# Fitting a minibinder to a LysR substrate-binding domain

The target is a LysR substrate-binding domain-containing protein from Pseudomonadota, and its site poses a mixed chemical problem. Strands, loops and a little helix present aromatic and aliphatic side chains alongside charged groups and polar backbone. A helical minibinder of 75 residues has to cover greasy surface while compensating any polar groups it takes away from water.

Target sequence: MSRGPSASLSRALCRAAEGAGTQVEIVTADATDWTSATFVGARHHIRLIAPASVALDSWLALLPMADIVVPGHVVAEISLVRSQAASHLPVEIGLSALTLAA

Starting binder sequence: MSEVFAEFLARYRELRSGLAAGSEEVVKDPDVQPELVRQFGEVRAEATRAEFVEFKAGLAELIYMFAELAKKLAQ

Computed backbone of the complex, before any changes:
């Protein structure tokens, strides 16, 4: 059961958001083992919400290129989709990540 | 250019070439992941930030190419 990186990734994301001057709440976090002939890892789908802010948008723009540290794993890719149903509602972030077992 | 990033680029080109040629030998090489994980740690520690960003983009590209070819060969 190599599902530990999903919780560690979520905590790393929350810490990174705080360091960037914003706060996120993890709404759901799912991981699916991803195994090919060559690679052993996981694909992650994480839904986050946060108040709209300049700090949030700045952080999200940099996040795909950031060095997010998850012990025992390589975070190879992060992508995300930002949406907001109305200006008074929280921003929703659909985040995908690819990790490799180290 | 840092030495660790140059080493990755040489390996990246080699792997990408084999994958583009449809090489089953490259796809099934059990040493590729440990090698790329080691290089990730070295590039993170020793390369510039711009080189690390480029490394991650190249790594993601390779991972997707490996997965796609592996799927094709398993059919």
């Amino acid at each position: 059961m190599s599902r530990g990186p999903s919780a560690s990734l979520s905590r790393a994301l929350c810490r990174a958001a705080e360091g960037a001057g914003t706060q996120v709440e993890i709404v759901t976090a799912d991981a699916t083992d991803w195994t090919s002939a060559t690679f052993v890892g996981a694909r992650h789908h994480i839904r986050l919400i946060a108040p709209a802010s300049v700090a949030l948008d700045s952080w999200l723009a940099l996040l795909p290129m950031a060095d997010i540290v998850v012990p025992g794993h390589v975070v190879a890719e992060i992508s995300l989709v930002r949406s907001q149903a109305a200006s008074h509602l929280p921003v929703e972030i659909g985040l995908s990540a690819l990790t490799l077992a180290a | 250019m840092s030495e660790v990033f140059a080493e990755f680029l040489a390996r990246y080109r080699e792997l990408r070439s084999g994958l583009a040629a449809g090489s089953e030998e490259v796809v099934k090489d059990p040493d590729v992941q440990p090698e790329l994980v080691r290089q990730f740690g070295e590039v993170r520690a020793e390369a510039t930030r711009a080189e690390f960003v480029e490394f991650k983009a190249g790594l993601a590209e390779l991972i997707y190419m490996f997965a796609e070819l592996a799927k094709k060969l398993a059919q």

All structures and binding effects described here are computed, not measured in a laboratory. Each candidate is made from the incumbent, the best design so far, and compared with it. Residues belong to the binder unless marked as the target's.

## Phe40His

Claim: the Phe40His candidate and the starting design bind about equally. True or false?

Prediction: False; it is expected to bind far worse. Phe40, on helix 3, rests against target Val74. With histidine, no reliable binding arrangement emerges. A smaller, more polar ring is plausibly a poor partner for valine. The starting design remains the incumbent.

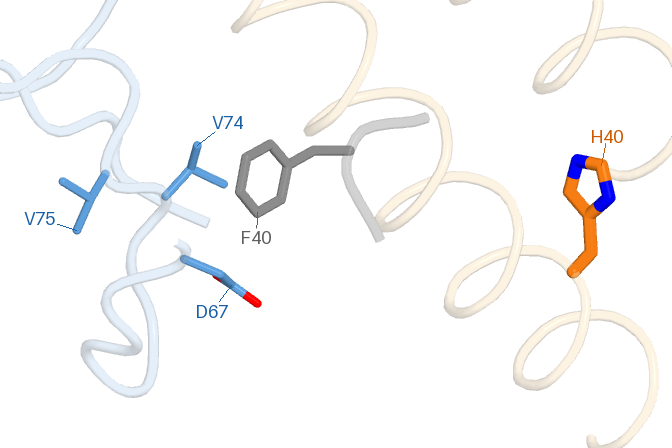
Phe40His is laid onto the earlier design's pose, with the old side chain gray, the new one orange, and target Asp67, Val74 and Val75 blue. Here and below, any dashes link polar atoms that lie close in one sampled model; a bond that most other predictions lack is treated as absent in the text.

## Arg44Lys, Leu59Met and Tyr64Val

Would these edits make a stronger or a weaker candidate?

Prediction: Weaker, it seems, so the incumbent stays. Lys44 preserves the salt bridge to target Asp67. On helix 4, Met59 trades target Ala76 for Val74 and Leu100, while Val64 loses tyrosine's hydrogen bond and packing with target Glu77, merely grazing target Arg43 and Leu98. That loss may matter, but no edit is isolated.

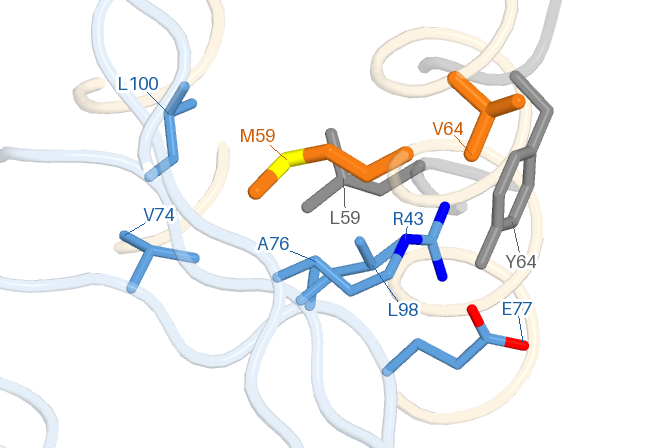
Tyr64Val and Leu59Met are shown with target Arg43, Val74, Ala76, Glu77, Leu98 and Leu100.

## Gln33Val

Claim: the Gln33Val candidate binds better than the incumbent. Agree or disagree?

Prediction: Disagree; its modelled binding is worse. Gln33, on helix 3, lies against target Phe39 and hydrogen-bonds to the backbone of target Val40 and Ala101. Valine touches target Phe39 and Leu100, but its side chain cannot form hydrogen bonds. Nonpolar contact apparently fails to repay that loss, and glutamine stays.

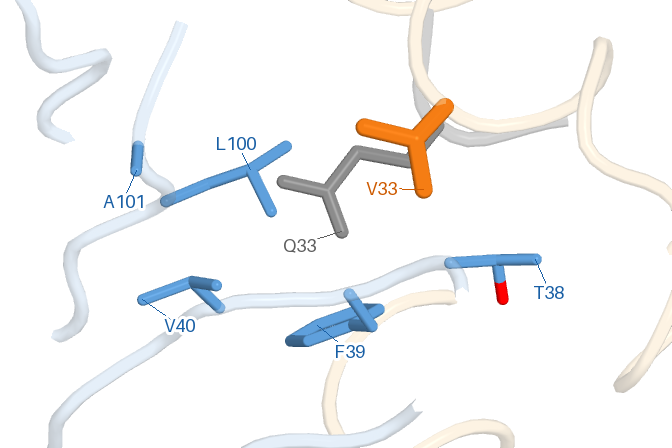
Gln33Val is shown with target Phe39, Val40, Leu100 and Ala101.

## Arg44Val

How does Arg44Val fare against the incumbent?

Prediction: It fares far worse and is dropped. Arg44, on helix 3, forms a salt bridge with target Asp67, whereas the valine candidate cannot be placed with confidence. Valine is short and uncharged, so losing the charge pair is a likely cause.

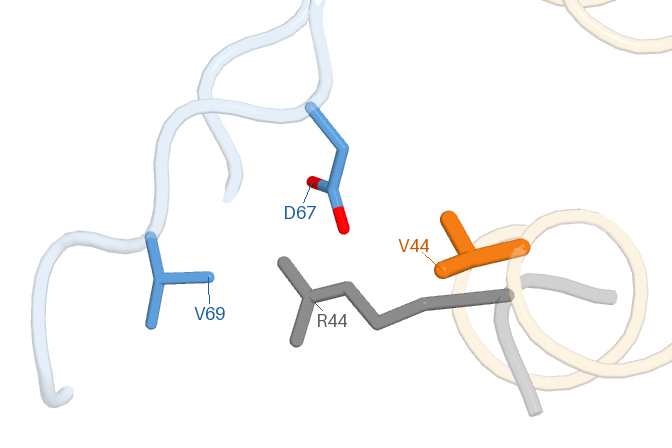
Arg44Val is shown with target Asp67 and Val69.

## Val32Met

Is the Val32Met candidate a stronger binder?

Prediction: Yes, it is computed to be stronger and becomes the incumbent. On helix 3, valine and methionine both touch target Thr38 and Phe39; elsewhere, Leu59 loses contact with target Ala76. The longer, flexible side chain may fit more comfortably, but the contacts do not explain the gain.

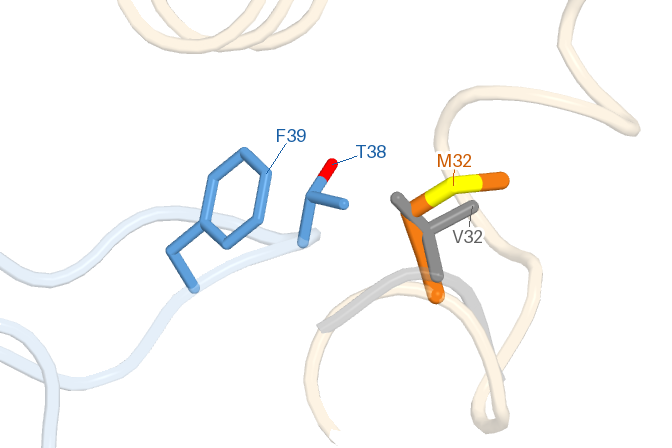
Val32Met is shown with target Thr38 and Phe39.

## Met32Val, Phe40His and Ala60Leu

Claim: this candidate and the incumbent bind about equally. True or false?

Prediction: False; predicted binding is far worse, and nothing carries forward. In the incumbent, Met32 touches target Thr38 and Phe39, Phe40 meets target Val74, and Ala60 grazes target Ala76 and Glu77. The candidate yields no dependable complex. His40 is the leading suspect, since it causes a similar drop alone.

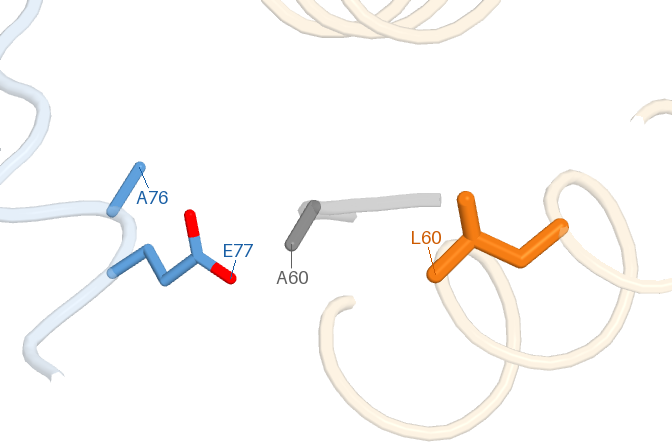
Ala60Leu is laid onto the earlier design's pose beside target Ala76 and Glu77.

## Leu36Asn and Phe52Leu

Would this pair make a stronger or a weaker candidate?

Prediction: Much weaker, it seems, so the incumbent holds. Leu36 on helix 3 contacts target Phe39, and Phe52 on helix 4 contacts target Asp67. After the edits, the binder's placement is uncertain. A polar amide beside a phenyl ring and the loss of an aromatic face could each hurt packing.

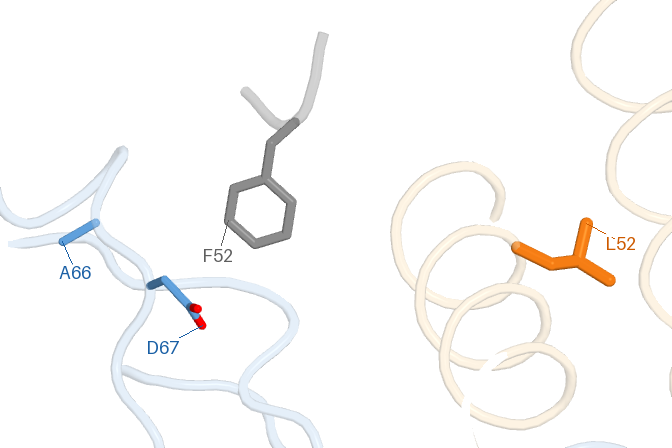
Phe52Leu is laid onto the earlier design's pose beside target Ala66 and Asp67.

## Gln33Leu, Leu36Phe and Tyr64Arg

Claim: this candidate binds better than the incumbent. Agree or disagree?

Prediction: Disagree; it is expected to bind far worse and is set aside. No trustworthy arrangement is found. Leu33 cannot reproduce glutamine's hydrogen bonds to the target backbone, Phe36 adds bulk where leucine meets target Phe39, and Arg64 removes the ring lying against target Glu77. Any of these could contribute.

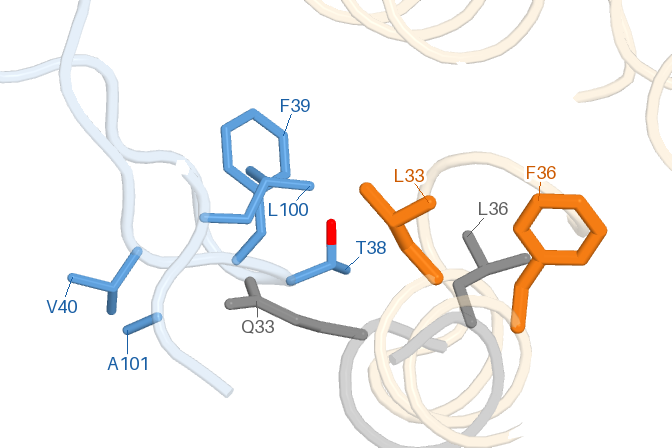
Gln33Leu and Leu36Phe are shown with target Phe39, Val40, Leu100 and Ala101.

## Ile63Arg

How does Ile63Arg fare compared with the incumbent?

Prediction: It fares far worse, so isoleucine stays. Ile63, on helix 4, nestles among target Trp34, Phe39 and Leu100. With arginine, no convincing complex forms, probably because burying a charge in this hydrophobic cluster costs too much.

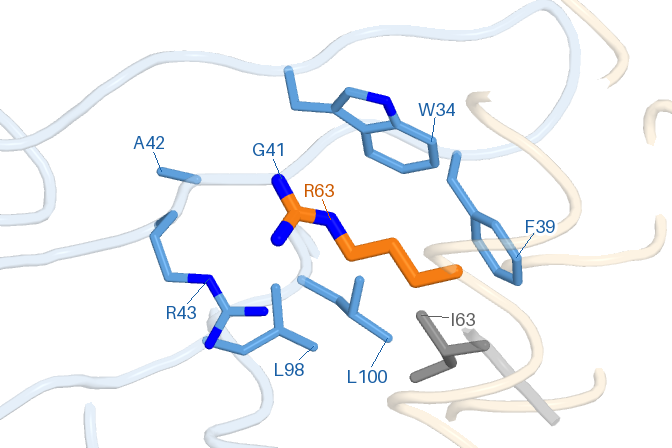
Ile63Arg is shown with target Trp34, Phe39, Arg43, Leu98 and Leu100.

## Arg13Glu, Lys56Arg and Phe66His

Is the candidate with these edits a stronger binder?

Prediction: Yes, modelled binding is stronger, and all three edits enter the incumbent. On helix 4, Lys56 hydrogen-bonds to the backbone of target Ala66; arginine extends this bonding to target Pro64 and Met65 and leans on target Met65 and Ala76. His66 keeps phenylalanine's contact with target Phe39, gives up target Thr38 and hydrogen-bonds to target Ser36. Position 13, on helix 1, makes no lasting target contact either way. The added polar contacts may help, but no single edit can be credited.

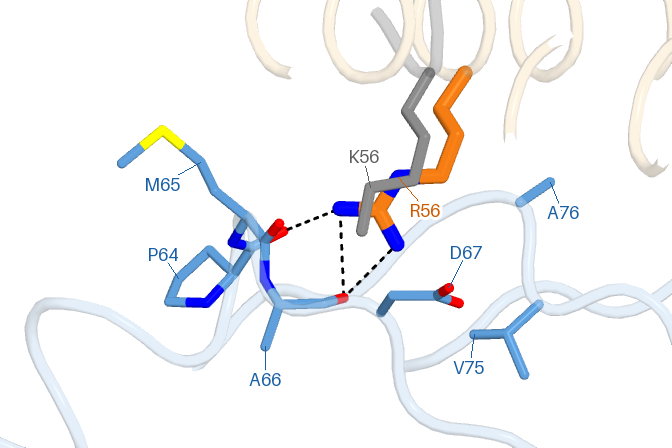
Lys56Arg is shown with target Pro64, Met65, Ala66 and Ala76.

## Phe40Tyr

Claim: the Phe40Tyr candidate and the incumbent bind about equally. True or false?

Prediction: False; computed binding is worse, and Phe40 stays. Tyrosine still meets target Val74, but Arg56 loses its packing against target Met65 and Ala76, and Tyr64 loses a hydrogen bond to target Arg43. Together with the histidine result, this suggests that position 40 prefers a ring without polar atoms.

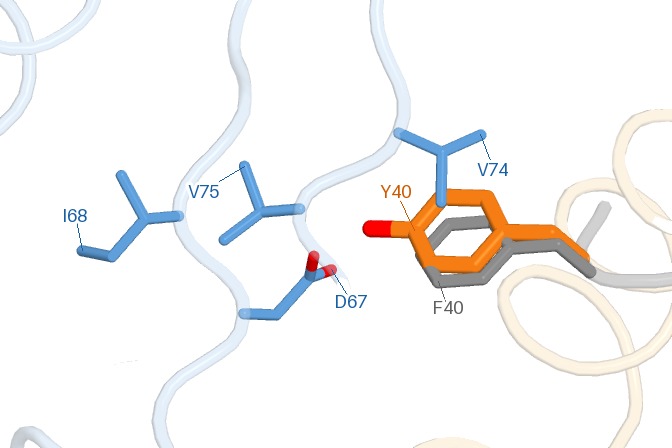
Phe40Tyr is shown with target Asp67, Ile68, Val74 and Val75.

## Met32Val, Ala60Leu and His66Asn

Would these edits make a stronger or a weaker candidate?

Prediction: Neither; it seems equivalent, and the incumbent stays. Asn66, like histidine, hydrogen-bonds to target Ser36 and touches target Phe39. Leu60 meets target Glu77 as alanine does, while Val32 only brushes target Phe39. Elsewhere, Ala67 gains a backbone hydrogen bond to target Ser36 and Val27 loses one to target Thr38, so gains and losses may cancel.

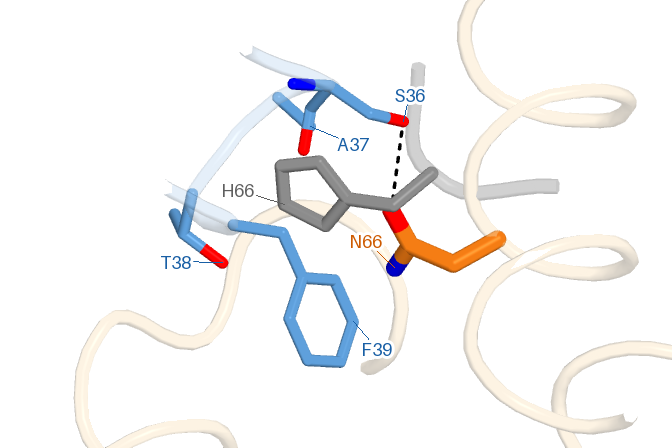
His66Asn is shown with target Ser36, Ala37, Thr38 and Phe39.

## Val37Leu and Arg56Met

Claim: this candidate binds better than the incumbent. Agree or disagree?

Prediction: Disagree; it is predicted to bind far worse, and neither edit is kept. Leu37, on helix 3, retains target Val74 and Ala102 and adds Leu100. Met56 still touches target Ala76 but forfeits arginine's hydrogen bonds to the target backbone. Losing that donor is a plausible cause, although leucine's extra bulk may also contribute.

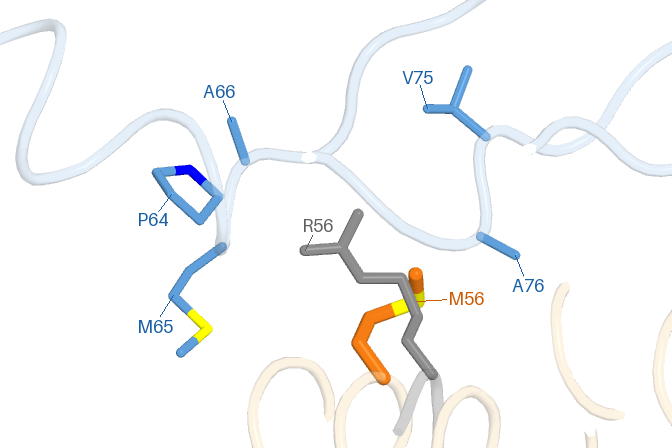
Arg56Met is shown with target Pro64, Met65, Ala66 and Ala76.

## Arg11Tyr, Val27Pro and Arg56Gln

Briefly, how does this candidate fare against the incumbent?

Prediction: It fares worse and is dropped. Position 11, on helix 1, has no persistent target partner before or after. Pro27, on helix 2, keeps the backbone hydrogen bond to target Thr38, though nearby Asp29 loses its own. Gln56 bonds to the backbone of target Ala66 and Val75 but leaves Pro64 and Met65. The lost charge at position 56 or proline's rigidity could be responsible.

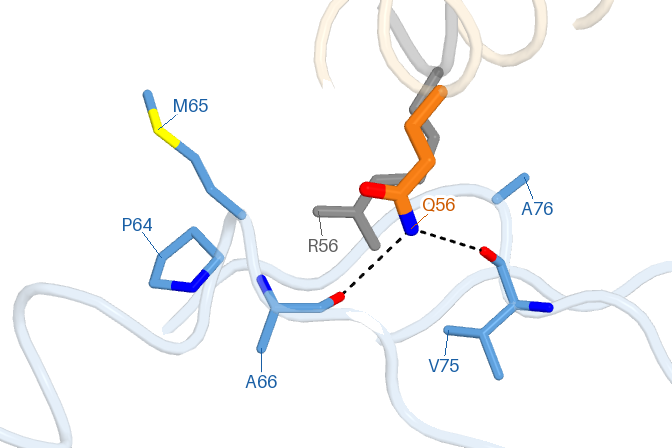
Arg56Gln is shown with target Pro64, Met65, Ala66 and Val75.

## Gln33Ala and Val53Arg

Is the candidate with this pair a stronger binder?

Prediction: No, it is expected to be far weaker, so the incumbent stands. Arg53, on helix 4, contacts target Met65 just as valine does. Ala33 touches target Thr38 and Phe39 but loses the hydrogen bonds to target Val40 and Ala101. This echoes Gln33Val, though a cost from Arg53 cannot be excluded.

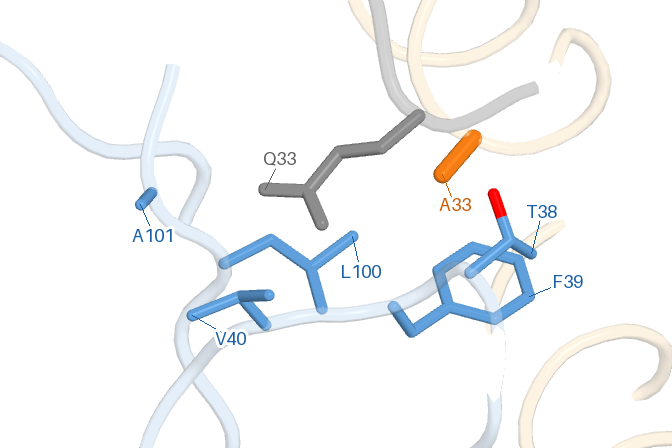
Gln33Ala is shown with target Thr38, Phe39, Val40 and Ala101.

## Ala60Leu

Claim: the Ala60Leu candidate and the incumbent bind about equally. True or false?

Prediction: True, modelled binding is about equal, and the incumbent is unchanged. Either side chain reaches from helix 4 to target Glu77. Some contacts lapse, including Gln33 with target Leu100 and Leu59 with target Ala76. The position appears to accept extra bulk without benefiting from it here.

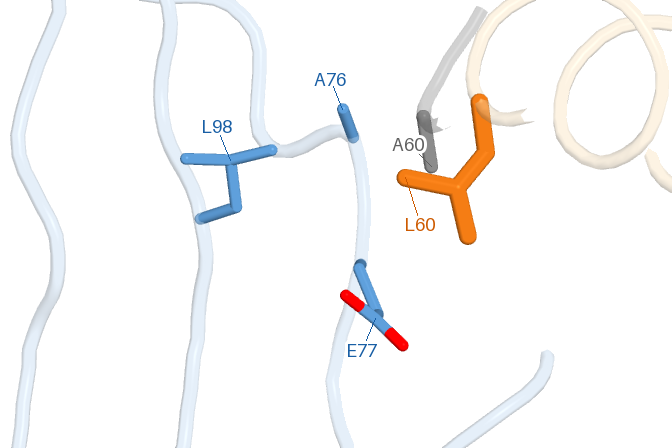
Ala60Leu is shown with target Ala76, Glu77 and Leu98.

## Arg49Met, Phe52His and Arg56Lys

Would these helix 4 edits make a stronger or a weaker candidate?

Prediction: Much weaker, it seems, and none carries forward. Met49 loses arginine's light touch on target Met65 and Ala66. His52 still lies against target Asp67, and Lys56 keeps only the hydrogen bond to the backbone of target Ala66. As with Phe52Leu, replacing Phe52 accompanies a large drop, but neither candidate isolates that position.

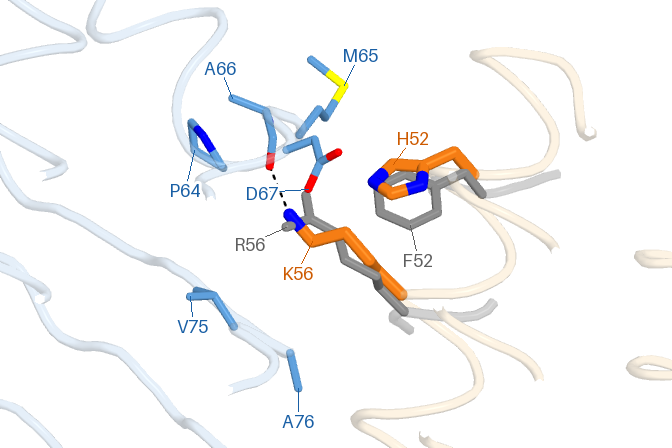
Arg56Lys and Phe52His are shown with target Pro64, Met65, Ala66 and Asp67.

## Arg56Lys and Ala60Leu

Claim: this candidate binds better than the incumbent. Agree or disagree?

Prediction: Agree; computed binding is better, and it becomes the incumbent. Lys56 bonds to the backbone of target Ala66 while giving up arginine's other contacts, and Leu60 keeps the contact with target Glu77. Because Ala60Leu alone changes little, the gain seems to come from lysine or from the pairing. The contacts, which become sparser, do not explain it.

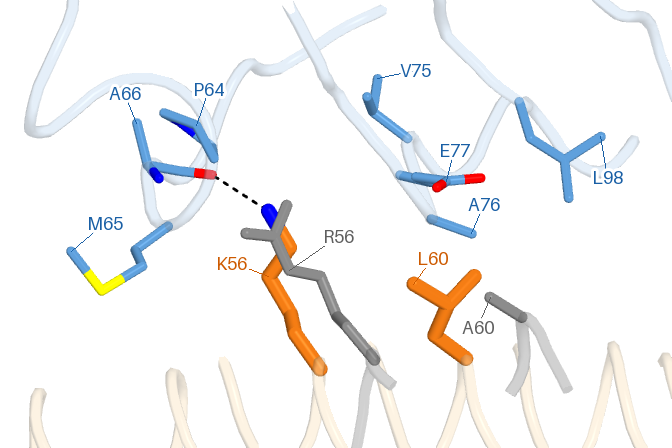
Arg56Lys and Ala60Leu are shown with target Pro64, Met65, Ala66, Ala76 and Glu77.

## Arg13Glu, Val32Met, Ala60Leu and Phe66His together

The best design overall carries these four edits, with position 56 back at its original lysine. It is predicted to bind far better than the start, and its interface is modelled with confidence.

Final binder sequence: MSEVFAEFLARYEELRSGLAAGSEEVVKDPDMQPELVRQFGEVRAEATRAEFVEFKAGLLELIYMHAELAKKLAQ

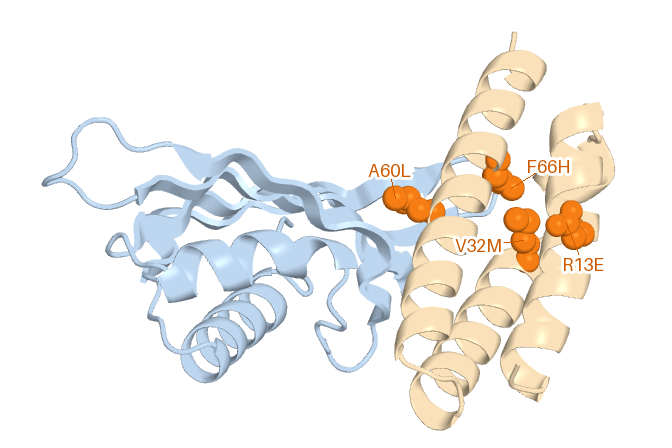
The whole final complex is shown with the target pale blue, the binder pale orange, and side chains that differ from the start as orange spheres.

## What this target wants from a binder

The predictions favor nonpolar anchors on helices 3 and 4: Phe40 against target Val74, and Ile63 among target Trp34, Phe39 and Leu100. Keeping Leu36, Phe52 and Tyr64 also looks prudent, although that evidence comes only from combined edits.

Around those anchors, they favor well-matched polar groups: Gln33 bonding to the backbone of target Val40 and Ala101, a positive side chain at position 44 for target Asp67, and a positive hydrogen-bond donor at position 56 for the backbone of target Ala66. Lysine outranks arginine at 56 when Leu60 is present, so more contacts need not mean better predicted binding.

Other positions allow more choice. Methionine beats valine at 32 as a single edit, position 60 accepts alanine or leucine, and either histidine or asparagine at 66 can reach target Ser36. The predictions argue against polar rings at 40, arginine at 63, a short uncharged residue at 44, and side chains at 33 or 56 that cannot hydrogen-bond to the target's backbone.